Reading a nanobody interface on a thioredoxin family protein from Leptospira

The target is a thioredoxin family protein from Leptospira, and the sequence used here may be one domain of it. The site poses a mixed chemical problem. Greasy patches at Pro12, Cys75, Leu77, Leu85 and Ile88 lie among polar residues such as Asn13, Asn73, Ser74, Asn80 and Ser86. Charges of both signs sit close together: Glu8 and Asp40 are acidic, Lys39 and Lys84 basic. Around Gly71 and Gly72 there is little side chain to grip, so the target's backbone matters. A binder has to cover grease, satisfy polar groups and match charge, all at once.

Everything below is computed, structures and outcomes alike; nothing has been measured in an assay.

Target sequence: MEIQLVYETTCPNKETTKRLIENILLTHGILTDIIEIDKDDPNAPNFAKNLSSPTILIDGKDIEEGTEGPGGNSCRLYKNESGKLSGIPPRHLLENAILEANRKIH

The binder is a nanobody, which meets its target mainly through three loops, CDR1, CDR2 and CDR3. Its residues are numbered sequentially along the chain.

Starting binder sequence: QVQLQESGGGLVQPGGSLRLSCAASGSTFIIYQMGWYRQVPGKERELVATILINGRTDFADSARGRFTISRGNAKNTVYLQMNNLKPEDTAVYYCWSLSDDPDSEVTWGQGTQVTVSS

The predicted pose of the binder on its target:
């Protein structure tokens, strides 16, 4: 299982999202690294340059297709469990995607 | 808590222009993104334009090429310049913001009415 965290350099939500992923991995005893991709790095892969921040890919698949427009120059917004918009993904979205990918390997 | 104050809405003829303003106050966090959504009654809010603290912008296809967005020098004010307005642009326009608050929930303004009518 490969987890990629794509982010914009100045995005404050990157660290919060990373900690959430790490907590999920620890809770379920899953040993994998988080690959951090700064979309503003000149050497960043082309697929990352058009993604909004933060975006989480598991085995190359987005955990949820966003509802924002096609540009990568915005915060990615996620609908939380209370129906409000937030700049960080809800835990259940990340957790379900991680566990599904982990079962596919095992 | 962040407070958002919008201004600049009103009635305009097709082909006309309006400039919306939104000022954020009351935040101890850095507001790193501001923007505009709009809502036609009975429909969900839709994105119009966004601007990051670093000046990067994004637009919905319906606004691209007609609207521009900018932030004031204080970085807590956003402006939406709307040109060549069409009747389908009639909506309530909501300012919104995200800060570096760990909860990262969107803050909404009260909305300003834009009416484009011949």
């Amino acid at each position: 299982m490969e987890i990629q965290l794509v982010y914009e350099t100045t995005c404050p939500n990157k660290e919060t999202t990373k900690r959430l992923i790490e907590n999920i991995l620890l809770t379920h005893g899953i040993l994998t690294d988080i690959i951090e991709i700064d979309k503003d790095d000149p050497n960043a892969p082309n697929f990352a340059k058009n993604l909004s921040s933060p975006t989480i890919l598991i085995d190359g698949k987005d955990i949820e297709e966003g509802t924002e427009g096609p540009g990568g120059n915005s915060c990615r917004l996620y609908k939380n469990e209370s129906g409000k918009l937030s700049g960080i993904p809800p835990r259940h979205l990340l957790e379900n995607a991680i566990l599904e990918a982990n079962r596919k390997i095992h | 808590q962040v407070q958002l104050q919008e201004s600049g809405g009103g009635l305009v003829q097709p082909g006309g222009s309006l400039r919306l303003s939104c000022a954020a106050s009351g935040s101890t966090f850095i507001i790193y993104q501001m923007g505009w959504y709009r809502q036609v009654p009975g429909k969900e809010r839709e994105l119009v334009a966004t601007i990051l603290i670093n000046g990067r912008t994004d637009f919905a296809d319906s606004a691209r090429g007609r609207f521009t967005i900018s932030r004031g020098n204080a970085k807590n004010t956003v402006y939406l310049q709307m040109n060549n307005l069409k009747p389908e642009d009639t909506a309530v326009y909501y300012c919104w913001s995200l800060s570096d608050d760990p909860d990262s929930e969107v803050t909404w303004g009260q909305g300003t009415q834009v009416t484009v009518s011949s």

In the starting model, CDR1 places Tyr32 and Gln33 near the target's Pro12 and Cys75. CDR2 offers Arg56 to Glu8 and Asp40. CDR3 runs along Leu77, Leu85 and Ser86. Each design below changes the parent, meaning the best design so far.

Q: The first design carries Gln33Glu in CDR1 and Leu52Gln in CDR2. How does it compare with the starting parent?

A: It is a better predicted binder, and both mutations carry forward. Glu33 keeps the contacts of Gln33: packing on the target's Ser74 and Cys75, and a side-chain hydrogen bond to the backbone of Cys75. Position 52 changes more. Leu52 packs on Asn73, while Gln52 hydrogen-bonds to Glu8. A polar side chain probably suits this polar, acidic spot better than a greasy one, though the two mutations are not separated.

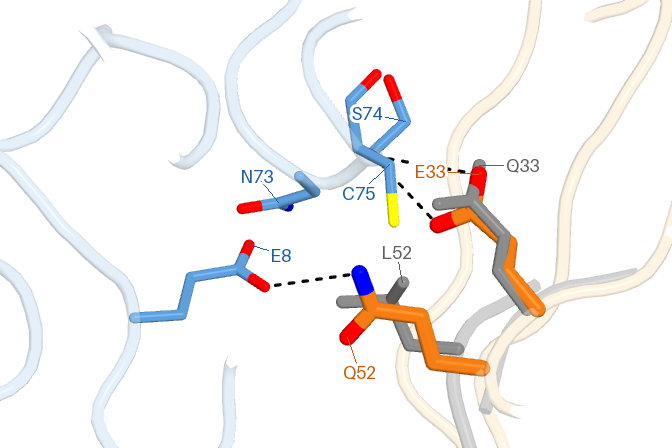
Close-up of Gln33Glu and Leu52Gln, with target residues Glu8, Asn73, Ser74 and Cys75; the old side chains are gray, the new ones orange and the target blue. Dashes in these pictures mark polar contacts in a single prediction; a bond that most other predictions lack is treated as absent in the text.

Q: In CDR3, Pro102Arg is paired with Ser104Ile. What happens?

A: Computed binding goes down by a large margin, so the parent stays. The whole binder settles in a different position. Ser104 had bonded with the target's Asn13, Ser86 and Gly87; Ile104 instead packs on Thr16, Leu20 and Ile88. Arg102 lies near Lys84, where two positive charges should repel. Either change could contribute.

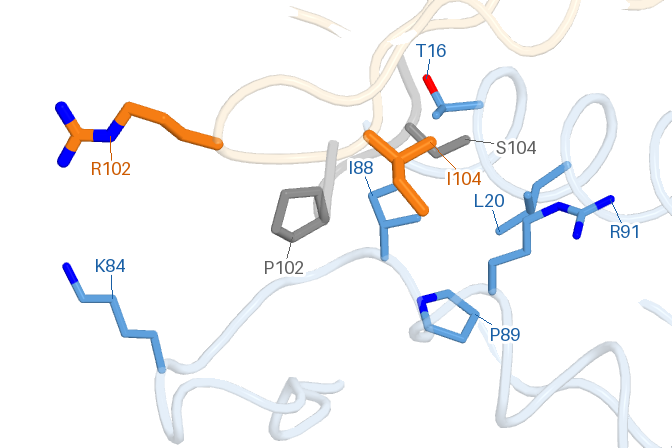
Close-up of Pro102Arg and Ser104Ile, with the old binder laid onto the new pose, near target residues Lys84, Ile88, Thr16 and Leu20.

Q: Next, two neighbors in CDR1 change together: Tyr32Arg and Glu33Ala. Does the loop tolerate it?

A: This design is a far poorer predicted binder, and the parent is kept. In the parent, Tyr32 hydrogen-bonds to the target's Glu8 and Thr10 and packs on Thr10, Pro12 and Cys75, while Glu33 holds Ser74 and Cys75. With both replaced, the prediction gives no trustworthy placement, so new contacts cannot be read. Losing an aromatic ring and an acid side by side plausibly removes too much.

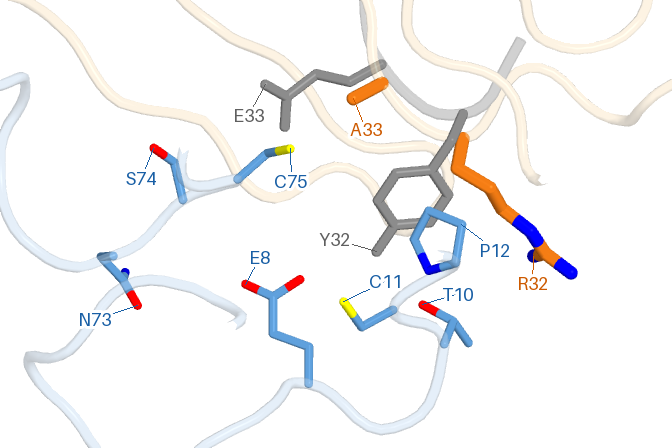
Close-up of Tyr32Arg and Glu33Ala, with target residues Glu8, Thr10, Pro12, Ser74 and Cys75.

Q: Ile30Arg in CDR1 is combined with Asp58Glu in CDR2. Which way does the prediction move?

A: Hardly at all: predicted affinity is about the same, and the parent stays. Neither Ile30 nor Arg30 has a steady contact with the target. Asp58 packs on Asn73 and hydrogen-bonds to its backbone; Glu58 gives up that bond but packs on Gly71, Asn73 and Ser74, while Gln52 gains a bond to the backbone of Asn73. The acid is preserved, which may be why little changes.

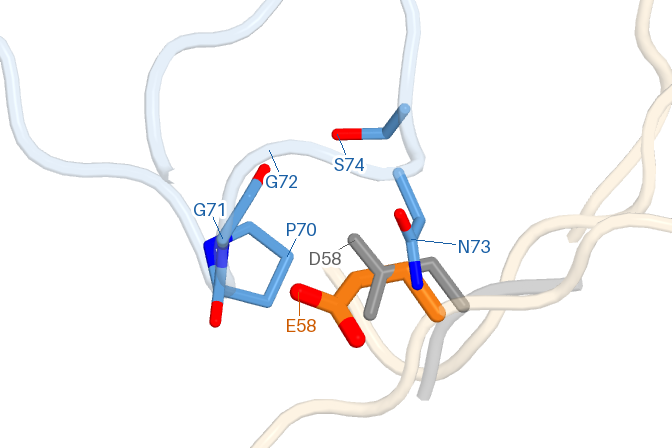
Close-up of Asp58Glu, with target residues Pro70, Gly71, Gly72, Asn73 and Ser74.

Q: Thr57Gln in CDR2 and Asp103Gly in CDR3 arrive together. What is their joint effect?

A: Computed binding goes up, and both become part of the parent. Gln57 makes a backbone hydrogen bond to the target's Asn73, which Thr57 only grazed. The backbone at 103 already bonded to Ser86, and as Gly103 it also reaches Asn13. Ser104 gives up its bond to Asn13 and one to Gly87, while Glu105 now packs on Lys84. Glycine, having no side chain, may let the loop sit closer, but credit cannot be divided between the two.

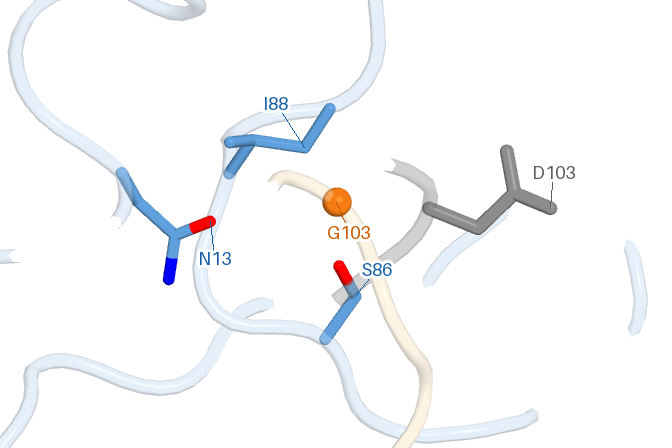
Close-up of Asp103Gly, with target residues Asn13, Ser86 and Ile88.

Q: Ile30Arg and Asp58Glu return, now on the updated parent. Does the new background matter?

A: Not noticeably; the design is predicted to bind about as well as the parent, which stays. Position 30 still has no steady contact. Asp58 now bonds to the side chain of Ser74 as well as the backbone of Asn73. Glu58 loses the Ser74 bond but reaches the backbone of Gly72 and Asn73, and packs from Pro70 to Ser74. One set of polar contacts appears to replace another.

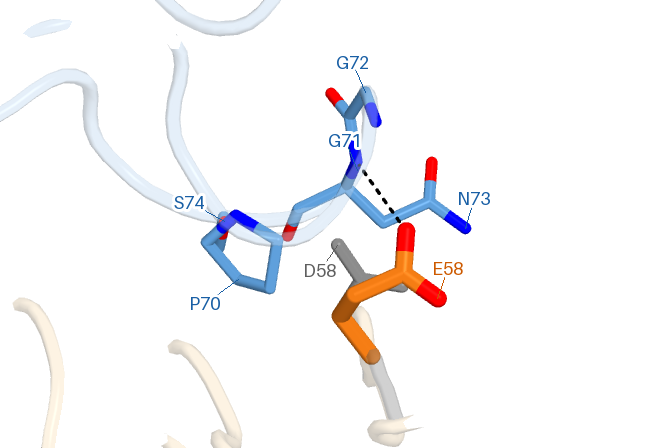
Close-up of Asp58Glu in the updated parent, with target residues Pro70, Gly71, Gly72, Asn73 and Ser74.

Q: Asp58Glu appears again, this time beside Ser99Arg in CDR3. What follows?

A: Predicted affinity is essentially level, so nothing is carried forward. Glu58 once more trades the Ser74 side-chain bond for bonds to the backbone of Gly72 and Asn73. Both Ser99 and Arg99 only graze the target's Pro12. A residue at the margin has little to lose or gain, which fits the flat result.

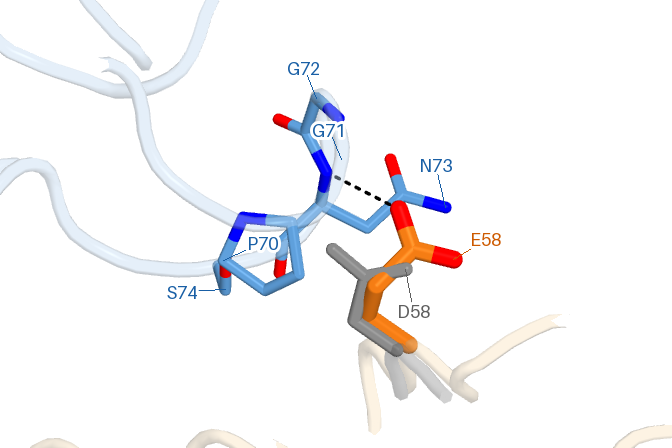
Close-up of Asp58Glu from the design that also carries Ser99Arg, with target residues Gly71, Gly72, Asn73 and Ser74.

Q: Two charged CDR2 residues become greasy: Arg56Ile and Asp58Met. How does the design fare?

A: The pair is expected to hurt binding badly, and the parent stays. Arg56 forms salt bridges with the target's Glu8 and Asp40 and packs on Glu8 and Asn73; Ile56 keeps only the Asn73 packing. Met58 packs on Ser74 but loses Asp58's hydrogen bonds. Uncharged side chains cannot answer the acids here, a likely reason for the drop, though the shares of the two mutations are unknown.

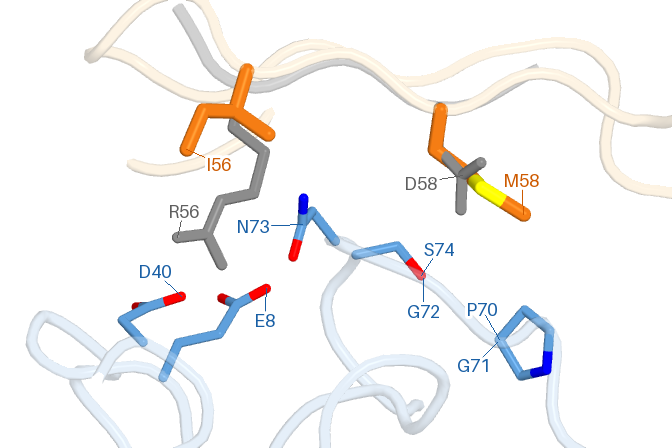
Close-up of Arg56Ile and Asp58Met, with target residues Glu8, Asp40, Asn73 and Ser74.

Q: Asp58Glu now comes with Val106Phe, near the end of CDR3. Is there room for the larger ring?

A: The prediction suggests not: this is a far poorer predicted binder, and the parent remains. Val106 packs on the target's Leu77 and Leu85 and pairs backbone to backbone with Leu85. In the variant, no dependable pose emerges. Since Asp58Glu has been neutral in other company, the bulk of Phe106 is the likelier problem, though it is not tested alone.

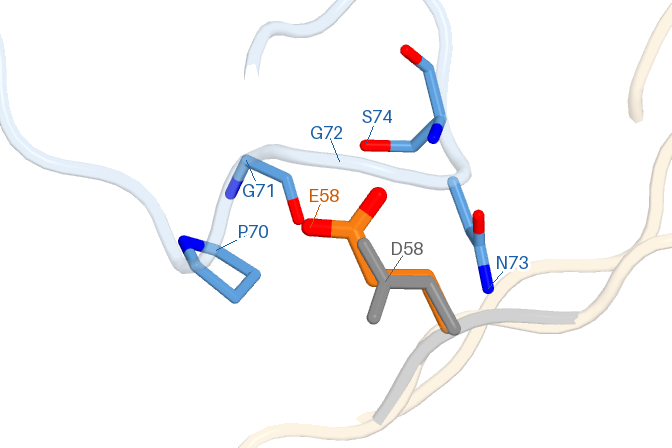
Close-up of Asp58Glu, with the variant laid onto the earlier design's pose, near target residues Pro70, Gly71, Gly72, Asn73 and Ser74.

Q: What if Glu33Ile in CDR1 joins Trp96Met in CDR3?

A: Computed binding goes down, and the parent is unchanged. Ile33 still packs on the target's Cys75 but loses Ser74 and the bond to the Cys75 backbone, which a hydrocarbon side chain cannot make. Met96 only brushes Leu77, where Trp96 packed. Tyr32 also loses its contacts with Thr10 and Cys75. The two mutations cannot be told apart.

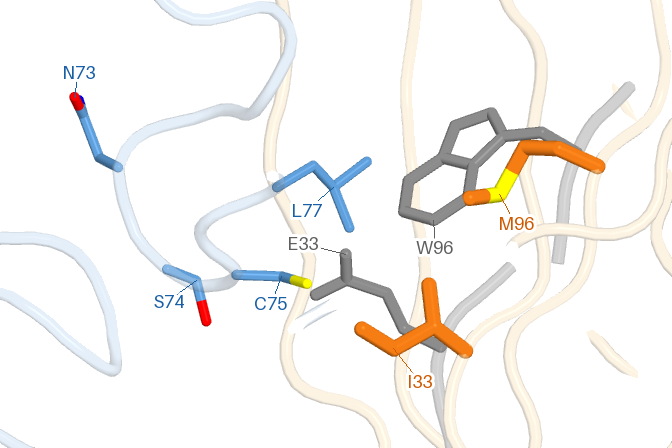
Close-up of Glu33Ile and Trp96Met, with target residues Asn73, Ser74, Cys75 and Leu77.

Q: Asp58Glu is now paired with Trp96Ile. Does position 96 respond differently to this side chain?

A: The design is a better predicted binder, and both mutations join the parent. Glu58 makes its familiar bonds to the backbone of Gly72 and Asn73, and Gln52 adds one to the backbone of Asn73. Oddly, Ile96 has no steady contact, whereas Trp96 packed on the target's Leu77. The contacts do not explain why giving that up should help, and the pair is not separated.

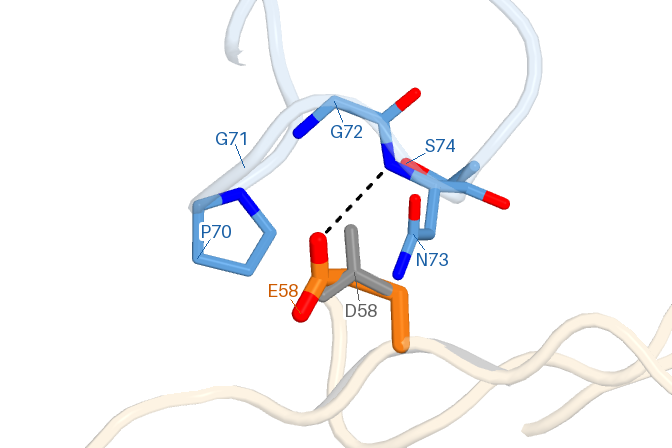
Close-up of Asp58Glu from the design that also carries Trp96Ile, with target residues Gly71, Gly72, Asn73 and Ser74.

Q: Gln52Glu in CDR2 and Pro102Ile in CDR3 come next. Where does the prediction land?

A: Far below the parent in predicted affinity, so the parent stays. Gln52 bonds to the target's Glu8 and to the backbone of Asn73; Pro102 merely skims Pro12, Asn13 and Thr16. The variant's placement is too uncertain to interpret. One plausible cause is that Glu52 would bring a second negative charge toward Glu8, but Pro102Ile may matter too.

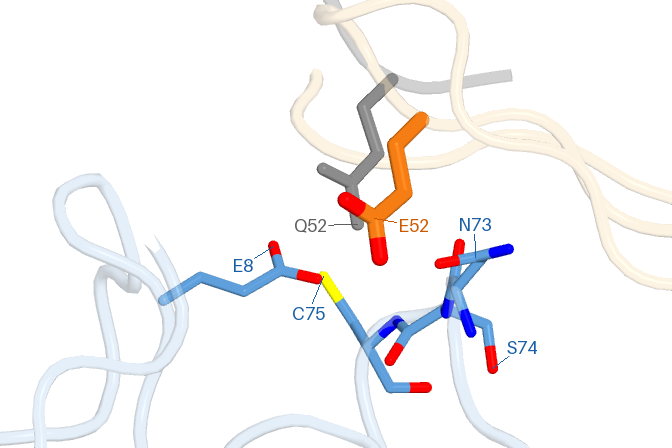
Close-up of Gln52Glu, with target residues Glu8, Asn73, Ser74 and Cys75.

Q: Tyr32His and Arg56Lys are both fairly conservative swaps. Are they mild in effect?

A: No, computed binding drops sharply, and neither is kept. His32 packs only on the target's Pro12, losing the bonds to Glu8 and Thr10. Lys56 retains the salt bridges with Glu8 and Asp40 but no longer packs on Glu8. Glu105 also loses its contacts with Asn80 and Lys84. The smaller ring at 32 covers less, a probable part of the loss, and charge at 56 does not make up for it.

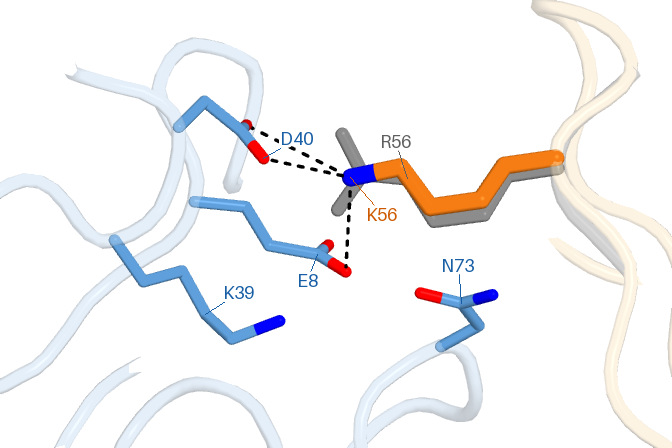
Close-up of Arg56Lys, with target residues Glu8, Lys39, Asp40 and Asn73.

Q: Gln52Lys puts a positive charge near Glu8, while Gly103Asp restores the starting residue in CDR3. What is the net result?

A: A poorer predicted binder; the parent holds. Lys52 does form a salt bridge with the target's Glu8, and it keeps the bond to the backbone of Asn73. Asp103 keeps its backbone bond to Ser86 but loses the one to Asn13, which Ser104 picks up instead. On contacts alone the exchange looks even, so they do not explain the decline.

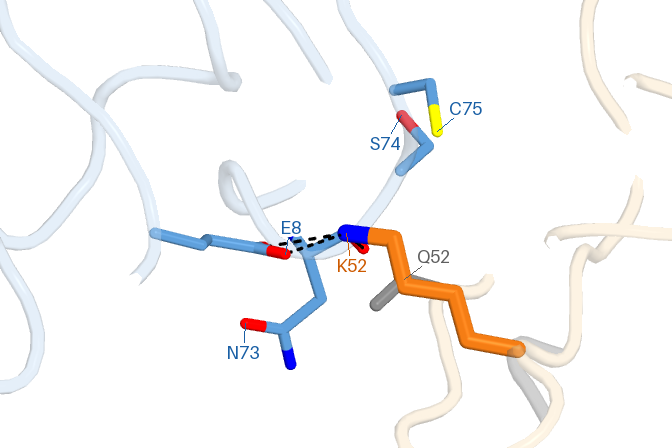
Close-up of Gln52Lys, with target residues Glu8, Asn73, Ser74 and Cys75.

Q: Arg56Leu is tried with Pro102Gln. How does this pair do?

A: Predicted affinity is much lower, and the parent stays. Leu56 packs on the target's Asn73 but has no charge to offer Glu8 and Asp40, so both salt bridges vanish, a likely source of the loss. Gln102 has no steady contact, where Pro102 had only slight ones. Ser104 gains bonds to Asn13 and Gly87, evidently not enough to compensate.

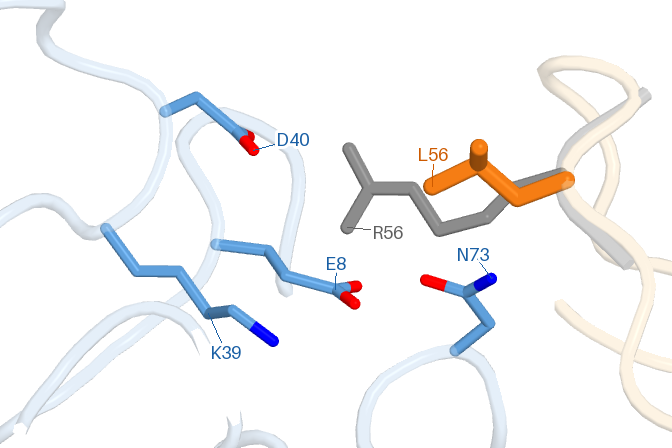
Close-up of Arg56Leu, with target residues Glu8, Lys39, Asp40 and Asn73.

Q: Glu58Asp reverses an earlier change, and Ser104Asn accompanies it. What does the model say?

A: The combination is expected to hurt. Asp58 is well connected, bonding to the backbone from Gly71 to Ser74 and to the Ser74 side chain. Asn104, however, only skims the target's Ser86 and Gly87, losing the backbone bond Ser104 made to Ser86. The bulkier side chain may crowd that strand, but the pair is not resolved, and the parent stands.

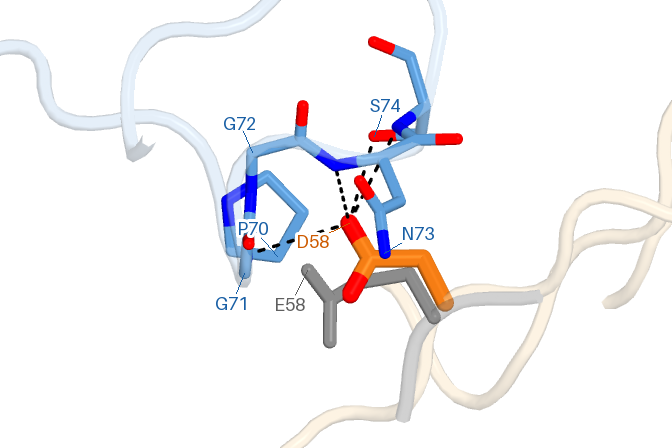
Close-up of Glu58Asp from the design that also carries Ser104Asn, with target residues Gly71, Gly72, Asn73 and Ser74.

Q: The same reversal, Glu58Asp, is joined by Gly103Asn. Does CDR3 accept the side chain?

A: Computed binding goes down again, and the parent is retained. Asp58 is as richly bonded as before. Asn103 keeps its backbone bond to the target's Ser86 but not to Asn13; Ser104 takes up Asn13 and Gly87, and Glu105 stops packing on Lys84. A side chain at 103 may disturb the loop's fit, but these mixed contacts do not settle it.

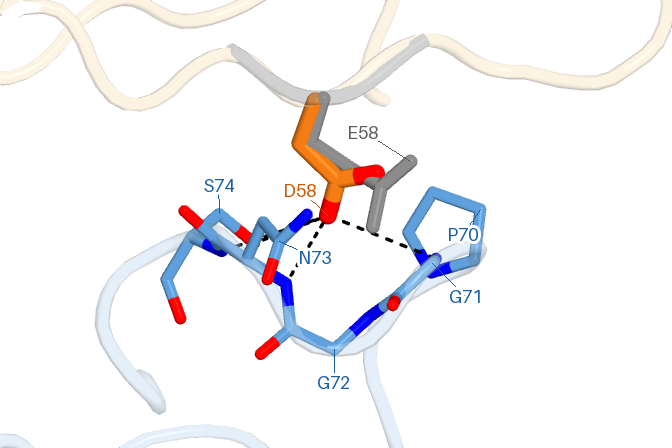
Close-up of Glu58Asp from the design that also carries Gly103Asn, with target residues Gly71, Gly72, Asn73 and Ser74.

Q: Glu33Asp shortens an acid in CDR1, and Asp100Lys flips a charge in CDR3. What comes of it?

A: This is a far poorer predicted binder, and the parent is untouched. Asp33 packs on the target's Cys75 but loses Ser74 and the bond to the Cys75 backbone, probably because it is one carbon shorter. Lys100 scarcely meets Pro12, where Asp100 packed, and Thr50 loses Ser74. The damage cannot be assigned to one mutation.

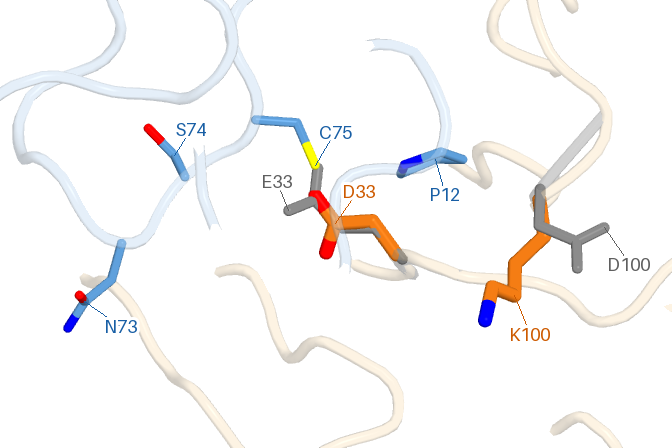
Close-up of Glu33Asp and Asp100Lys, with target residues Pro12, Asn73, Ser74 and Cys75.

Q: Finally, Tyr32Thr in CDR1 meets Asn54Ile in CDR2. Can the site do without the ring?

A: Apparently not in this pairing: predicted affinity is far lower, and the parent stays. Tyr32 bonds to the target's Glu8 and Thr10 and packs on Thr10, Pro12 and Cys75, whereas Asn54 only grazes Thr10. The variant has no pose worth reading. Threonine lacks an aromatic ring to cover that surface, the likelier cause given how little Asn54 touches.

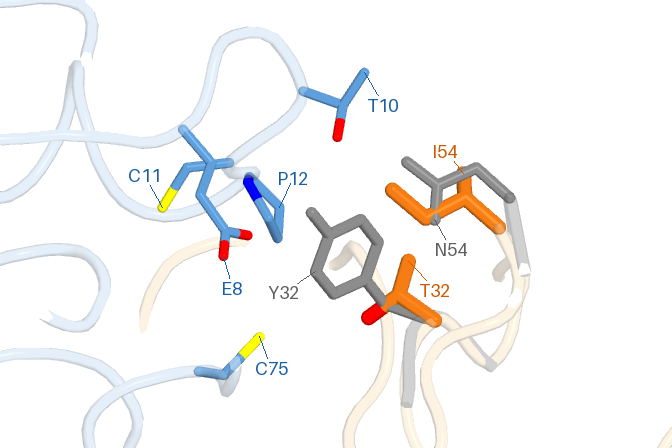
Close-up of Tyr32Thr and Asn54Ile, with target residues Glu8, Thr10, Pro12 and Cys75.

The best design overall is therefore the parent that carries Gln33Glu, Leu52Gln, Thr57Gln, Asp58Glu, Trp96Ile and Asp103Gly. It is a far better predicted binder than the start.

Final binder sequence: QVQLQESGGGLVQPGGSLRLSCAASGSTFIIYEMGWYRQVPGKERELVATIQINGRQEFADSARGRFTISRGNAKNTVYLQMNNLKPEDTAVYYCISLSDDPGSEVTWGQGTQVTVSS

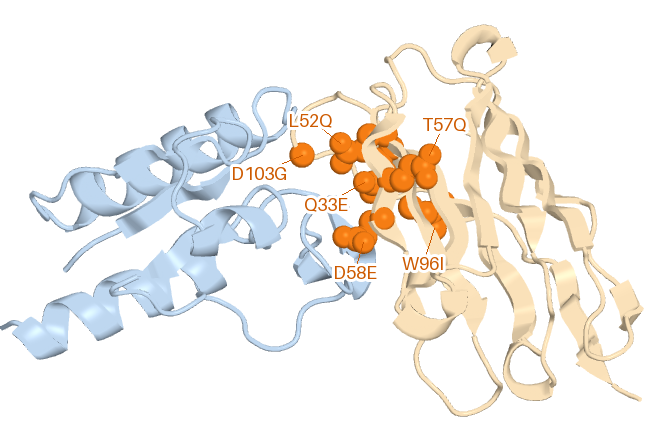
The whole final complex, with the target in pale blue, the binder in pale orange and the side chains that differ from the start as orange spheres.

What does this target want from a binder? The predictions favor an aromatic, hydrogen-bonding Tyr32 over Glu8, Thr10, Pro12 and Cys75; Arg, His and Thr there all come with large losses. They favor Arg56 facing Glu8 and Asp40: Ile and Leu drop the charge, and even Lys fares badly, though always with a partner mutation. At 33, a side chain long enough to reach the backbone of Cys75 looks best, with Glu preferred and Ala, Ile and Asp all in losing designs. At 52, neutral, polar Gln does better than Glu or Lys in the pairs tried.

Position 58 accepts Asp or Glu, both of which bond along the glycine-rich stretch to Ser74; greasy Met appears only in a failing pair. In CDR3, the predictions favor small residues against the Ser86 strand, Gly103 and Ser104, and a compact Val106 on Leu77 and Leu85. Pro102 touches little, yet every design that replaces it falls far, for reasons the contacts leave open. Ile96 belongs to an improved design without touching the target, so its value is also unexplained. Positions 30 and 99 look indifferent to Arg.

What to avoid, then, is grease opposite Glu8 and Asp40, added negative charge beside Glu8, and bulk where CDR3 runs along the strand. Because the mutations came in pairs, these remain predicted preferences rather than proven rules.